Side-chain swaps in a minibinder against lactoylglutathione lyase

Target, lactoylglutathione lyase from Arthrobacter: MDRMVFINLPVSDLKKSTDFYTGLGYTLNPDFSSPDASSLVISDTIVVMLLTREHFGKFLRNGTPHLGSDAKEVLVALSADSNEEVDRFVANATSGGGSVYRPAEEEMPGMYGAAVADPDGHVWEIMYMSPEAMQGVAAENAAATDTGAGI

Starting binder, 71 residues: GLTEEEAERIIQQLYDLFYAIAQEFLKENNAKIRNSSSKKEKKEIIRQMWIQMMAFRHVFKALVSEVRRRA

The predicted pose of the binder on its target:
Amino acid sequence: MDRMVFINLPVSDLKKSTDFYTGLGYTLNPDFSSPDASSLVISDTIVVMLLTREHFGKFLRNGTPHLGSDAKEVLVALSADSNEEVDRFVANATSGGGSVYRPAEEEMPGMYGAAVADPDGHVWEIMYMSPEAMQGVAAENAAATDTGAGI
Amino acid sequence: GLTEEEAERIIQQLYDLFYAIAQEFLKENNAKIRNSSSKKEKKEIIRQMWIQMMAFRHVFKALVSEVRRRA
Repeated sequence: MDRMVFINLPVSDLKKSTDFYTGLGYTLNPDFSSPDASSLVISDTIVVMLLTREHFGKFLRNGTPHLGSDAKEVLVALSADSNEEVDRFVANATSGGGSVYRPAEEEMPGMYGAAVADPDGHVWEIMYMSPEAMQGVAAENAAATDTGAGI
Repeated sequence: GLTEEEAERIIQQLYDLFYAIAQEFLKENNAKIRNSSSKKEKKEIIRQMWIQMMAFRHVFKALVSEVRRRA
């Protein structure tokens, strides 16, 4: 049985966040959306539920503090099918009101990836098993050792 | 502690090691995909490749970070 994952994210502006995720190319499912929640289909088995902060709080024990946008508990990583998909993901995130968290680069030999933050600071990684990253990129990565300080 | 020159040498050695590991791993699994006649088998090979490559990435980045911290 293939399990699904439902990722519940608290957001401060539901419309703004919904537009960010549809701008990444994901489909809003109106059957599971309301004024307090947007259901975004990432894939057949991955759904993101954007919840207003009030609605998200109803699933927590009373008195549970809200994490600020600078505090990170999770990084969610998605697979990609090409270097170009990774680059487009970053471009779409910045155009859609998010930001670059880590720029697109060879993360290690054979892995091309990046990270973005949505409008509330939720971080998404996107990675591709890239044969292109195996072709002579070693010298360029060695020269860029200072960029690793942000890890 | 390490000097910055020593750290960069070690990071290059780690890169070269992981390059060799990744190259052989991807070569072996791409050959398995080419030799597979089943869509289901190909999907499972790709799934296992992702699991392993993400694990390699985790170890590689942790080692590089530790070397830089000691510099």

The site is rich in methionine. Binder helix 2 lies across target strand residues M108, M111, M127 and M129, with the charged R102, E107 and E125 alongside. Binder helix 1 meets target E106 and the loop residues P109 and M134. All structures here, and every effect of a swap on binding, are computed rather than measured. Each step changes the parent sequence, meaning the best design so far.

Consider R57Y, which is predicted to leave binding about the same. On helix 2, R57 forms salt bridges with target E107 and E125 but sits near the like charge of R102. Tyrosine hydrogen bonds to R102 and E125 and rests against E107 and M127, plausibly an even trade. The parent sequence keeps R57.

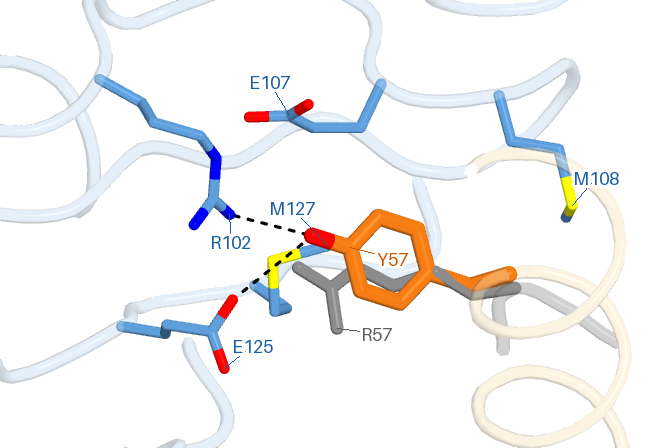
R57Y, with the old side chain gray, the new one orange, and target R102, E107, M108, E125 and M127 blue. Dashes in these pictures mark polar contacts in a single prediction; the text goes by what most predictions agree on, which may be fewer bonds.

A note on R57H: it seems not to matter for predicted binding. Histidine gives up the salt bridges but hydrogen bonds to target E107 and stays against M108 and M127. A full positive charge appears dispensable here, though R57 stays.

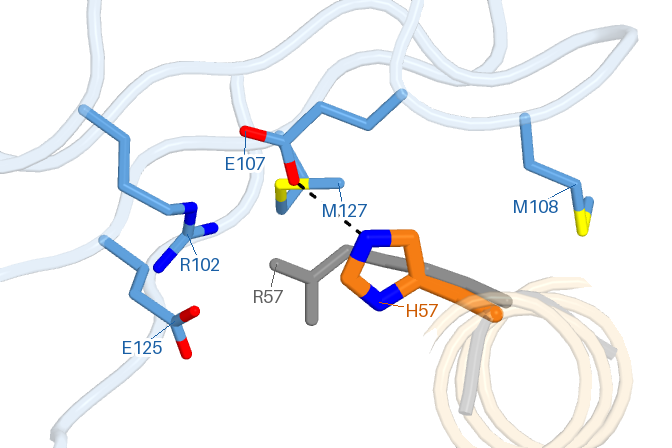
R57H among target R102, E107, M108, E125 and M127.

Modelling W50I suggests far poorer binding. W50, on helix 2, spreads its rings over target S79, M111, M127, Y128 and M129. The isoleucine variant cannot be placed reliably on the target, so there are no new contacts to read, but a smaller side chain probably cannot cover this patch. W50 stays.

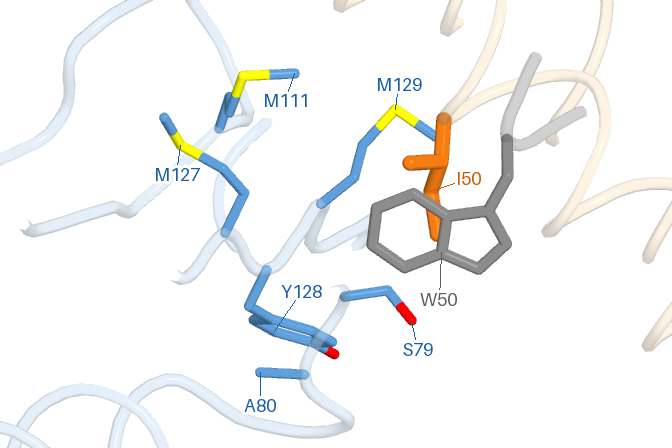
W50I with target S79, A80, M111, M127, Y128 and M129.

Take F60Y, which is predicted to help binding. Phenylalanine at this helix 2 position touches target M108, while tyrosine reaches P109 as well. Aromatic rings sit well against proline, and that may outweigh the contact lost between binder M53 and target M108. Y60 enters the parent sequence.

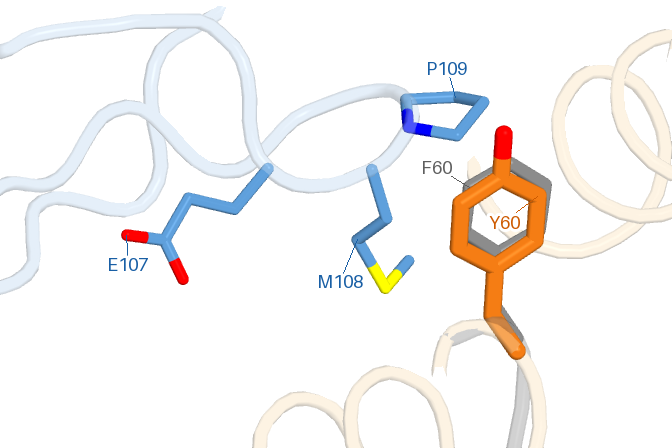
F60Y beside target E107, M108 and P109.

On M54W, the computed verdict is that it hurts binding. M54 on helix 2 lies against target M127, and tryptophan adds A77 and M111. The wider contact does not explain the decline, though such a bulky ring may be awkward to accommodate. M54 is retained.

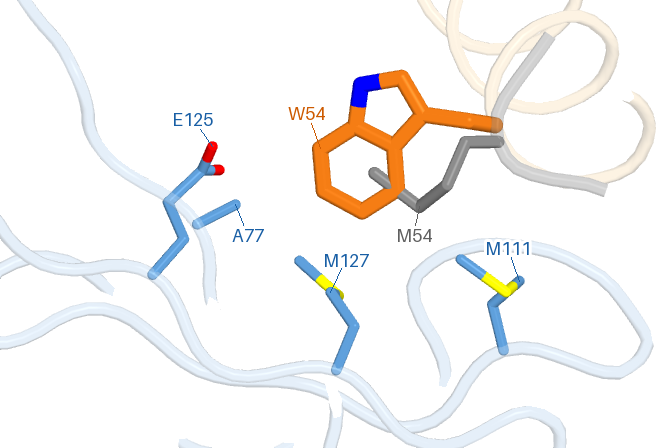
M54W near target A77, M111, E125 and M127.

Evaluating W50V suggests much weaker modelled binding. Where tryptophan covers a broad patch, valine only grazes target M127 and M129, and binder K61 loses its salt bridge to target E107. With the isoleucine result, this implies that position 50 needs size or a flat aromatic face as well as hydrophobicity. The swap is dropped.

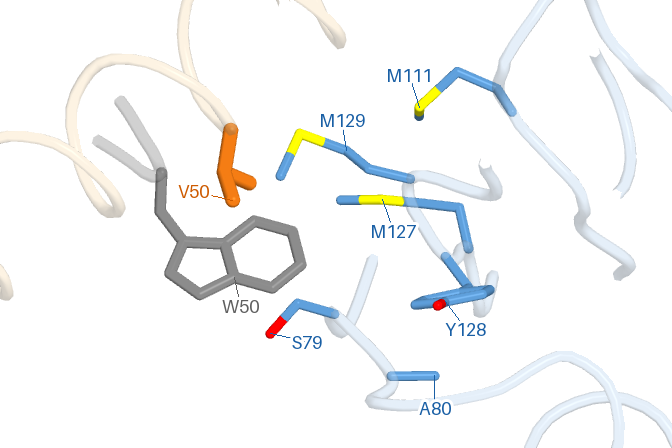
W50V with target S79, A80, M111, M127, Y128 and M129.

Turn to N30L, which is expected to improve binding. N30, on helix 1, has no stable contact with the target, and leucine only brushes target P131. The binder also shifts its pose, and its W50 loses touch with target M111. A nonpolar side chain may suit the proline's surroundings better than an amide, but so light a contact hardly explains the gain. L30 is carried forward with Y60.

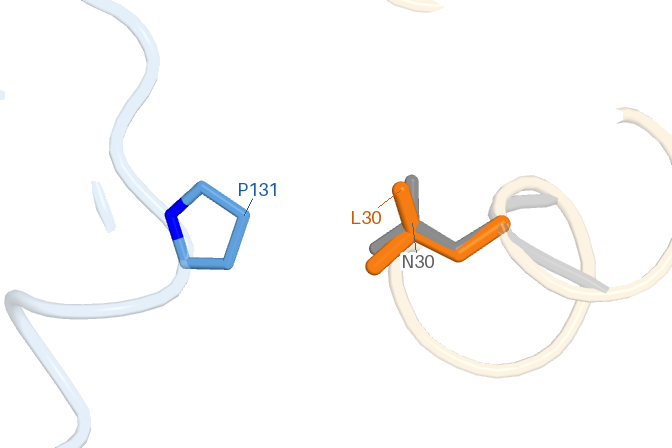
N30L near target P131, with the old binder laid onto the new pose.

A note on L26F: it seems to help predicted binding. L26, one turn from position 30, only skims target M129, P131 and M134. Phenylalanine settles against all of them, plus G110 and S130, so the larger ring probably fills space that leucine leaves open. Elsewhere, binder R57 gains target M111 and binder M53 loses target G110. F26 joins L30 and Y60 in the parent sequence.

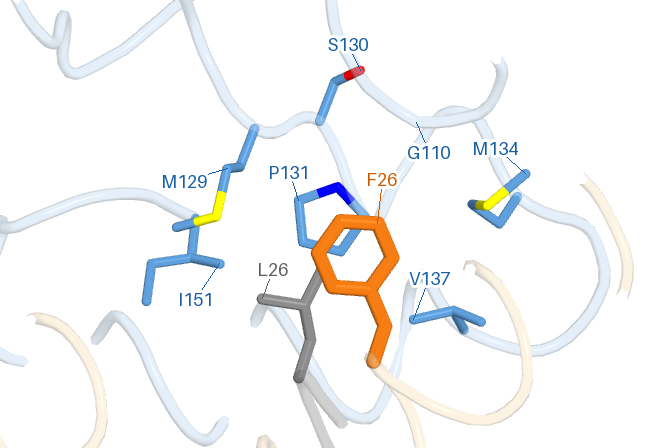
L26F among target G110, M129, S130, P131, M134, V137 and I151.

Modelling F26Q suggests far poorer binding. Of the ring's target partners, glutamine keeps only P131. Binder Y19 and Q23 lose their hydrogen bonds to the backbone of target Q135, with Q23 bonding to that of M134 instead, and binder K27 leaves target V137. A flexible polar chain seems unable to hold helix 1 against this largely nonpolar patch as the ring does. F26 stays.

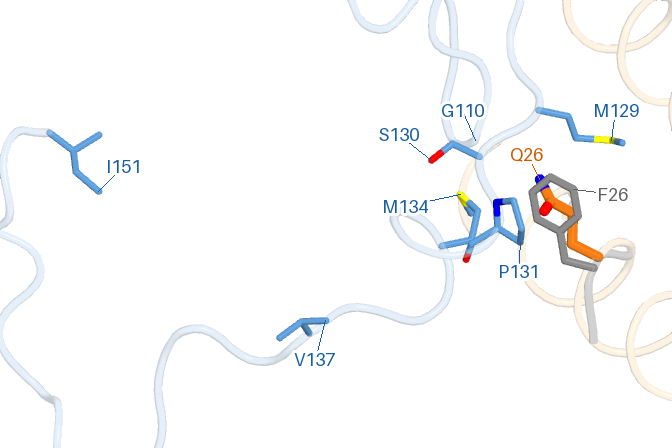
F26Q among target G110, M129, S130, P131, M134, V137 and I151.

Consider I33V, which leaves predicted binding about level. I33 on helix 1 reaches target A144, whereas the shorter valine finds no lasting partner. Binder L30 also loses A144, while binder F26 picks up target V137. The A144 contact looks peripheral, and the parent sequence is unchanged.

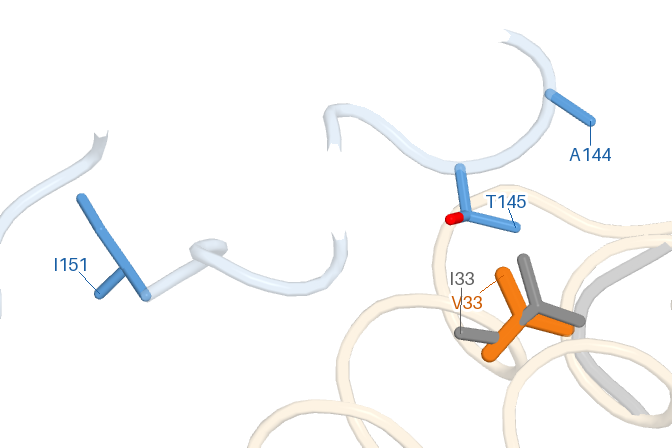
I33V near target A144, T145 and I151.

On F56L, the computed verdict is that it matters little for binding. Both side chains lean from helix 2 onto target M108, and binder R34 gains a contact with target A144. A medium-sized hydrophobic group appears sufficient here. F56 remains.

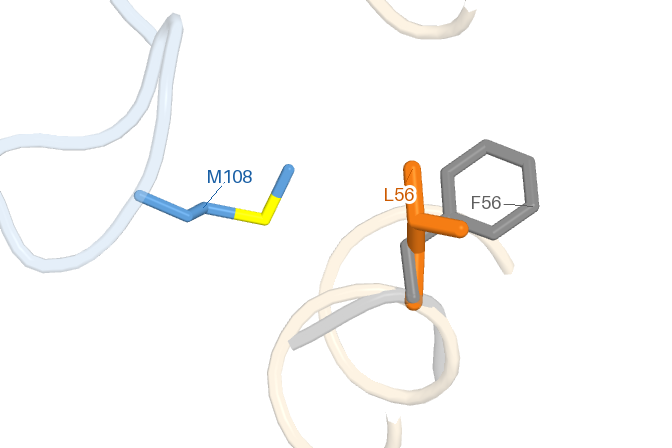
F56L beside target M108.

Evaluating L14I suggests essentially unchanged modelled binding. Neither isomer engages the target steadily from this helix 1 position, which probably explains the tolerance. New contacts of binder F26 with target V137 and binder K61 with target E107 bring no evident benefit. L14 is kept.

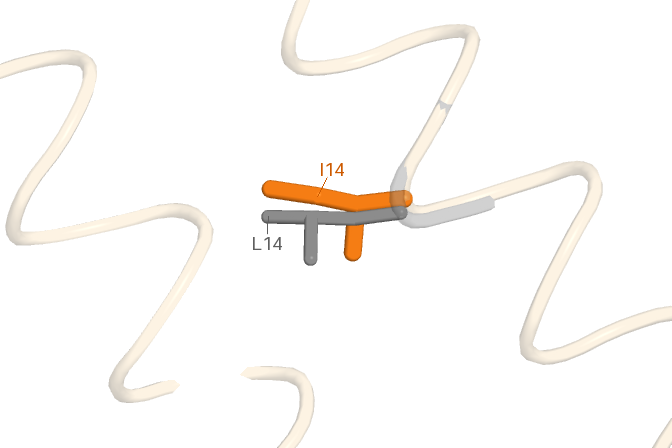
L14I, with no target residue close enough to be drawn.

Take K27T, which is predicted to make little difference to binding. K27 on helix 1 lies along target V137, which threonine scarcely reaches. Binder F26 takes up contact with V137, and binder R34 forms a salt bridge with target E140, perhaps compensating. The parent sequence keeps K27.

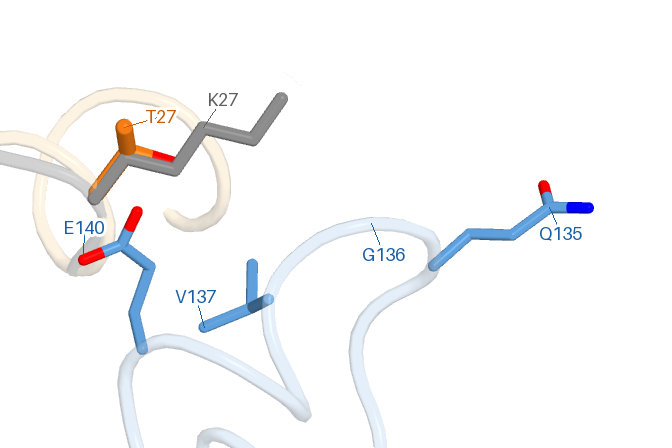
K27T near target Q135, G136, V137 and E140.

A note on L30M: it seems to hurt predicted binding. In the current parent sequence, L30 nestles among target P131, E140, N141 and A144, and methionine holds none of them steadily. Binder Q23 loses its hydrogen bond to target Q135, and binder K27 and I33 part from target V137 and A144. Contacts gained by binder A22 and W50 do not make up the difference. Compact, branched leucine may seat this end of helix 1 better than flexible methionine or polar asparagine. L30 stays.

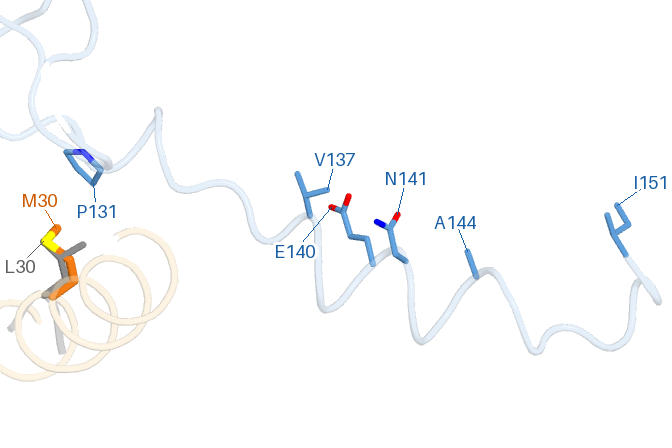
L30M with target P131, V137, E140, N141, A144 and I151.

Modelling K61R suggests about the same binding. K61 on helix 2 forms a salt bridge with target E107, while arginine rests against that residue and hydrogen bonds to its backbone. Both sit near the positive target R102, so one hold on E107 seems simply to replace another. K61 is retained.

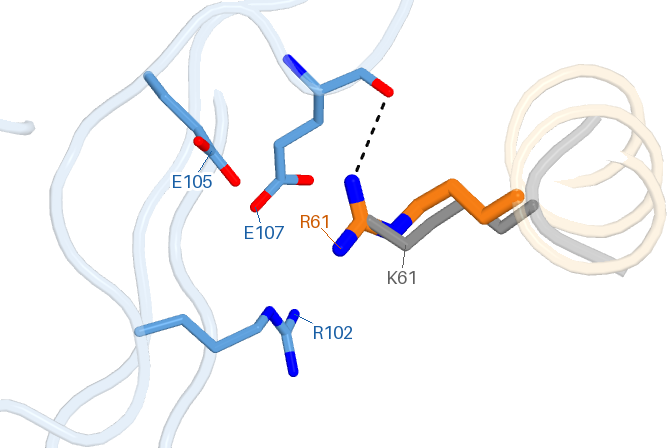
K61R beside target R102, E105 and E107.

Turn to Y15H, which is expected to weaken binding. Y15 on helix 1 hydrogen bonds to target E106 and lays its ring against E106 and P109. Histidine keeps the bond and the proline contact but no longer fits closely against E106. Binder Y19 and Q23 lose their bonds to target Q135 and binder K27 leaves target V137, although binder A22 and M53 gain contacts. The larger ring may help position the whole helix. Y15 stays.

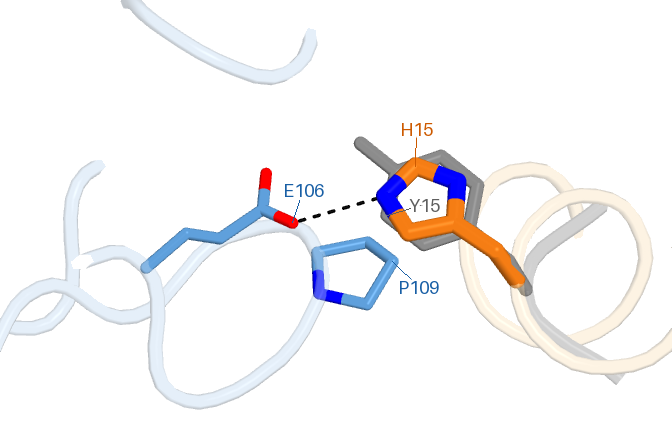
Y15H beside target E106 and P109.

On K27R, the computed verdict is that binding hardly changes. Arginine exchanges lysine's contact with target V137 for a salt bridge to E140, while binder F26 gains V137 and binder L30 loses target A144. A charge pair at the rim may be worth little because water competes for both partners. K27 remains.

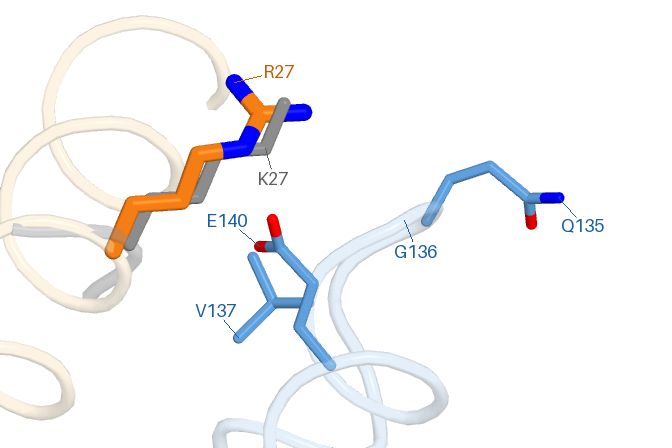
K27R near target Q135, G136, V137 and E140.

The best design overall carries L26F, N30L and F60Y. It is predicted to bind far better than the start, and its interface is modelled with confidence.

Final binder: GLTEEEAERIIQQLYDLFYAIAQEFFKENLAKIRNSSSKKEKKEIIRQMWIQMMAFRHVYKALVSEVRRRA

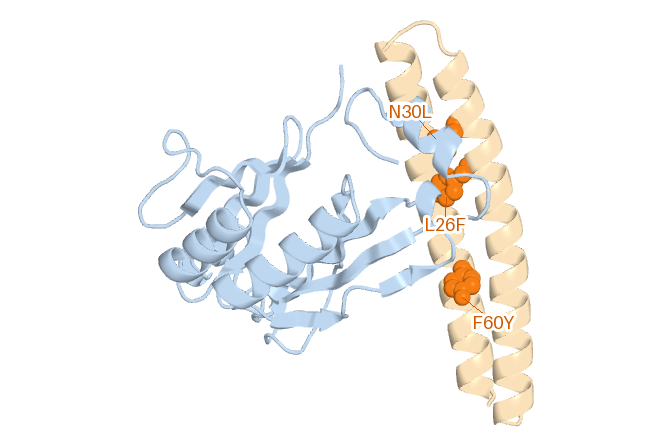
The final complex, with the target pale blue, the binder pale orange, and side chains that differ from the start as orange spheres.

Against this target, the predictions favor a nonpolar face built around two aromatic anchors. Binder W50 covers the target strand residues around M127 to M129, and binder F26 fits among target G110, M129, P131 and M134. They are supported by leucine at binder position 30, facing target P131 and the helix at E140 to A144, and by tyrosines at 15 and 60, both against target P109.

There is more freedom elsewhere. Binder position 57 accepts arginine, tyrosine or histidine, each making a polar contact with a target glutamate, and 61 accepts lysine or arginine. Position 56 does as well with leucine as with phenylalanine, and 14, 27 and 33 tolerate the swaps tried. The predictions argue most strongly against smaller aliphatic residues at 50 and a polar amide at 26, and also against histidine at 15, methionine or asparagine at 30, and tryptophan at 54, where touching more of the target still gives weaker modelled binding.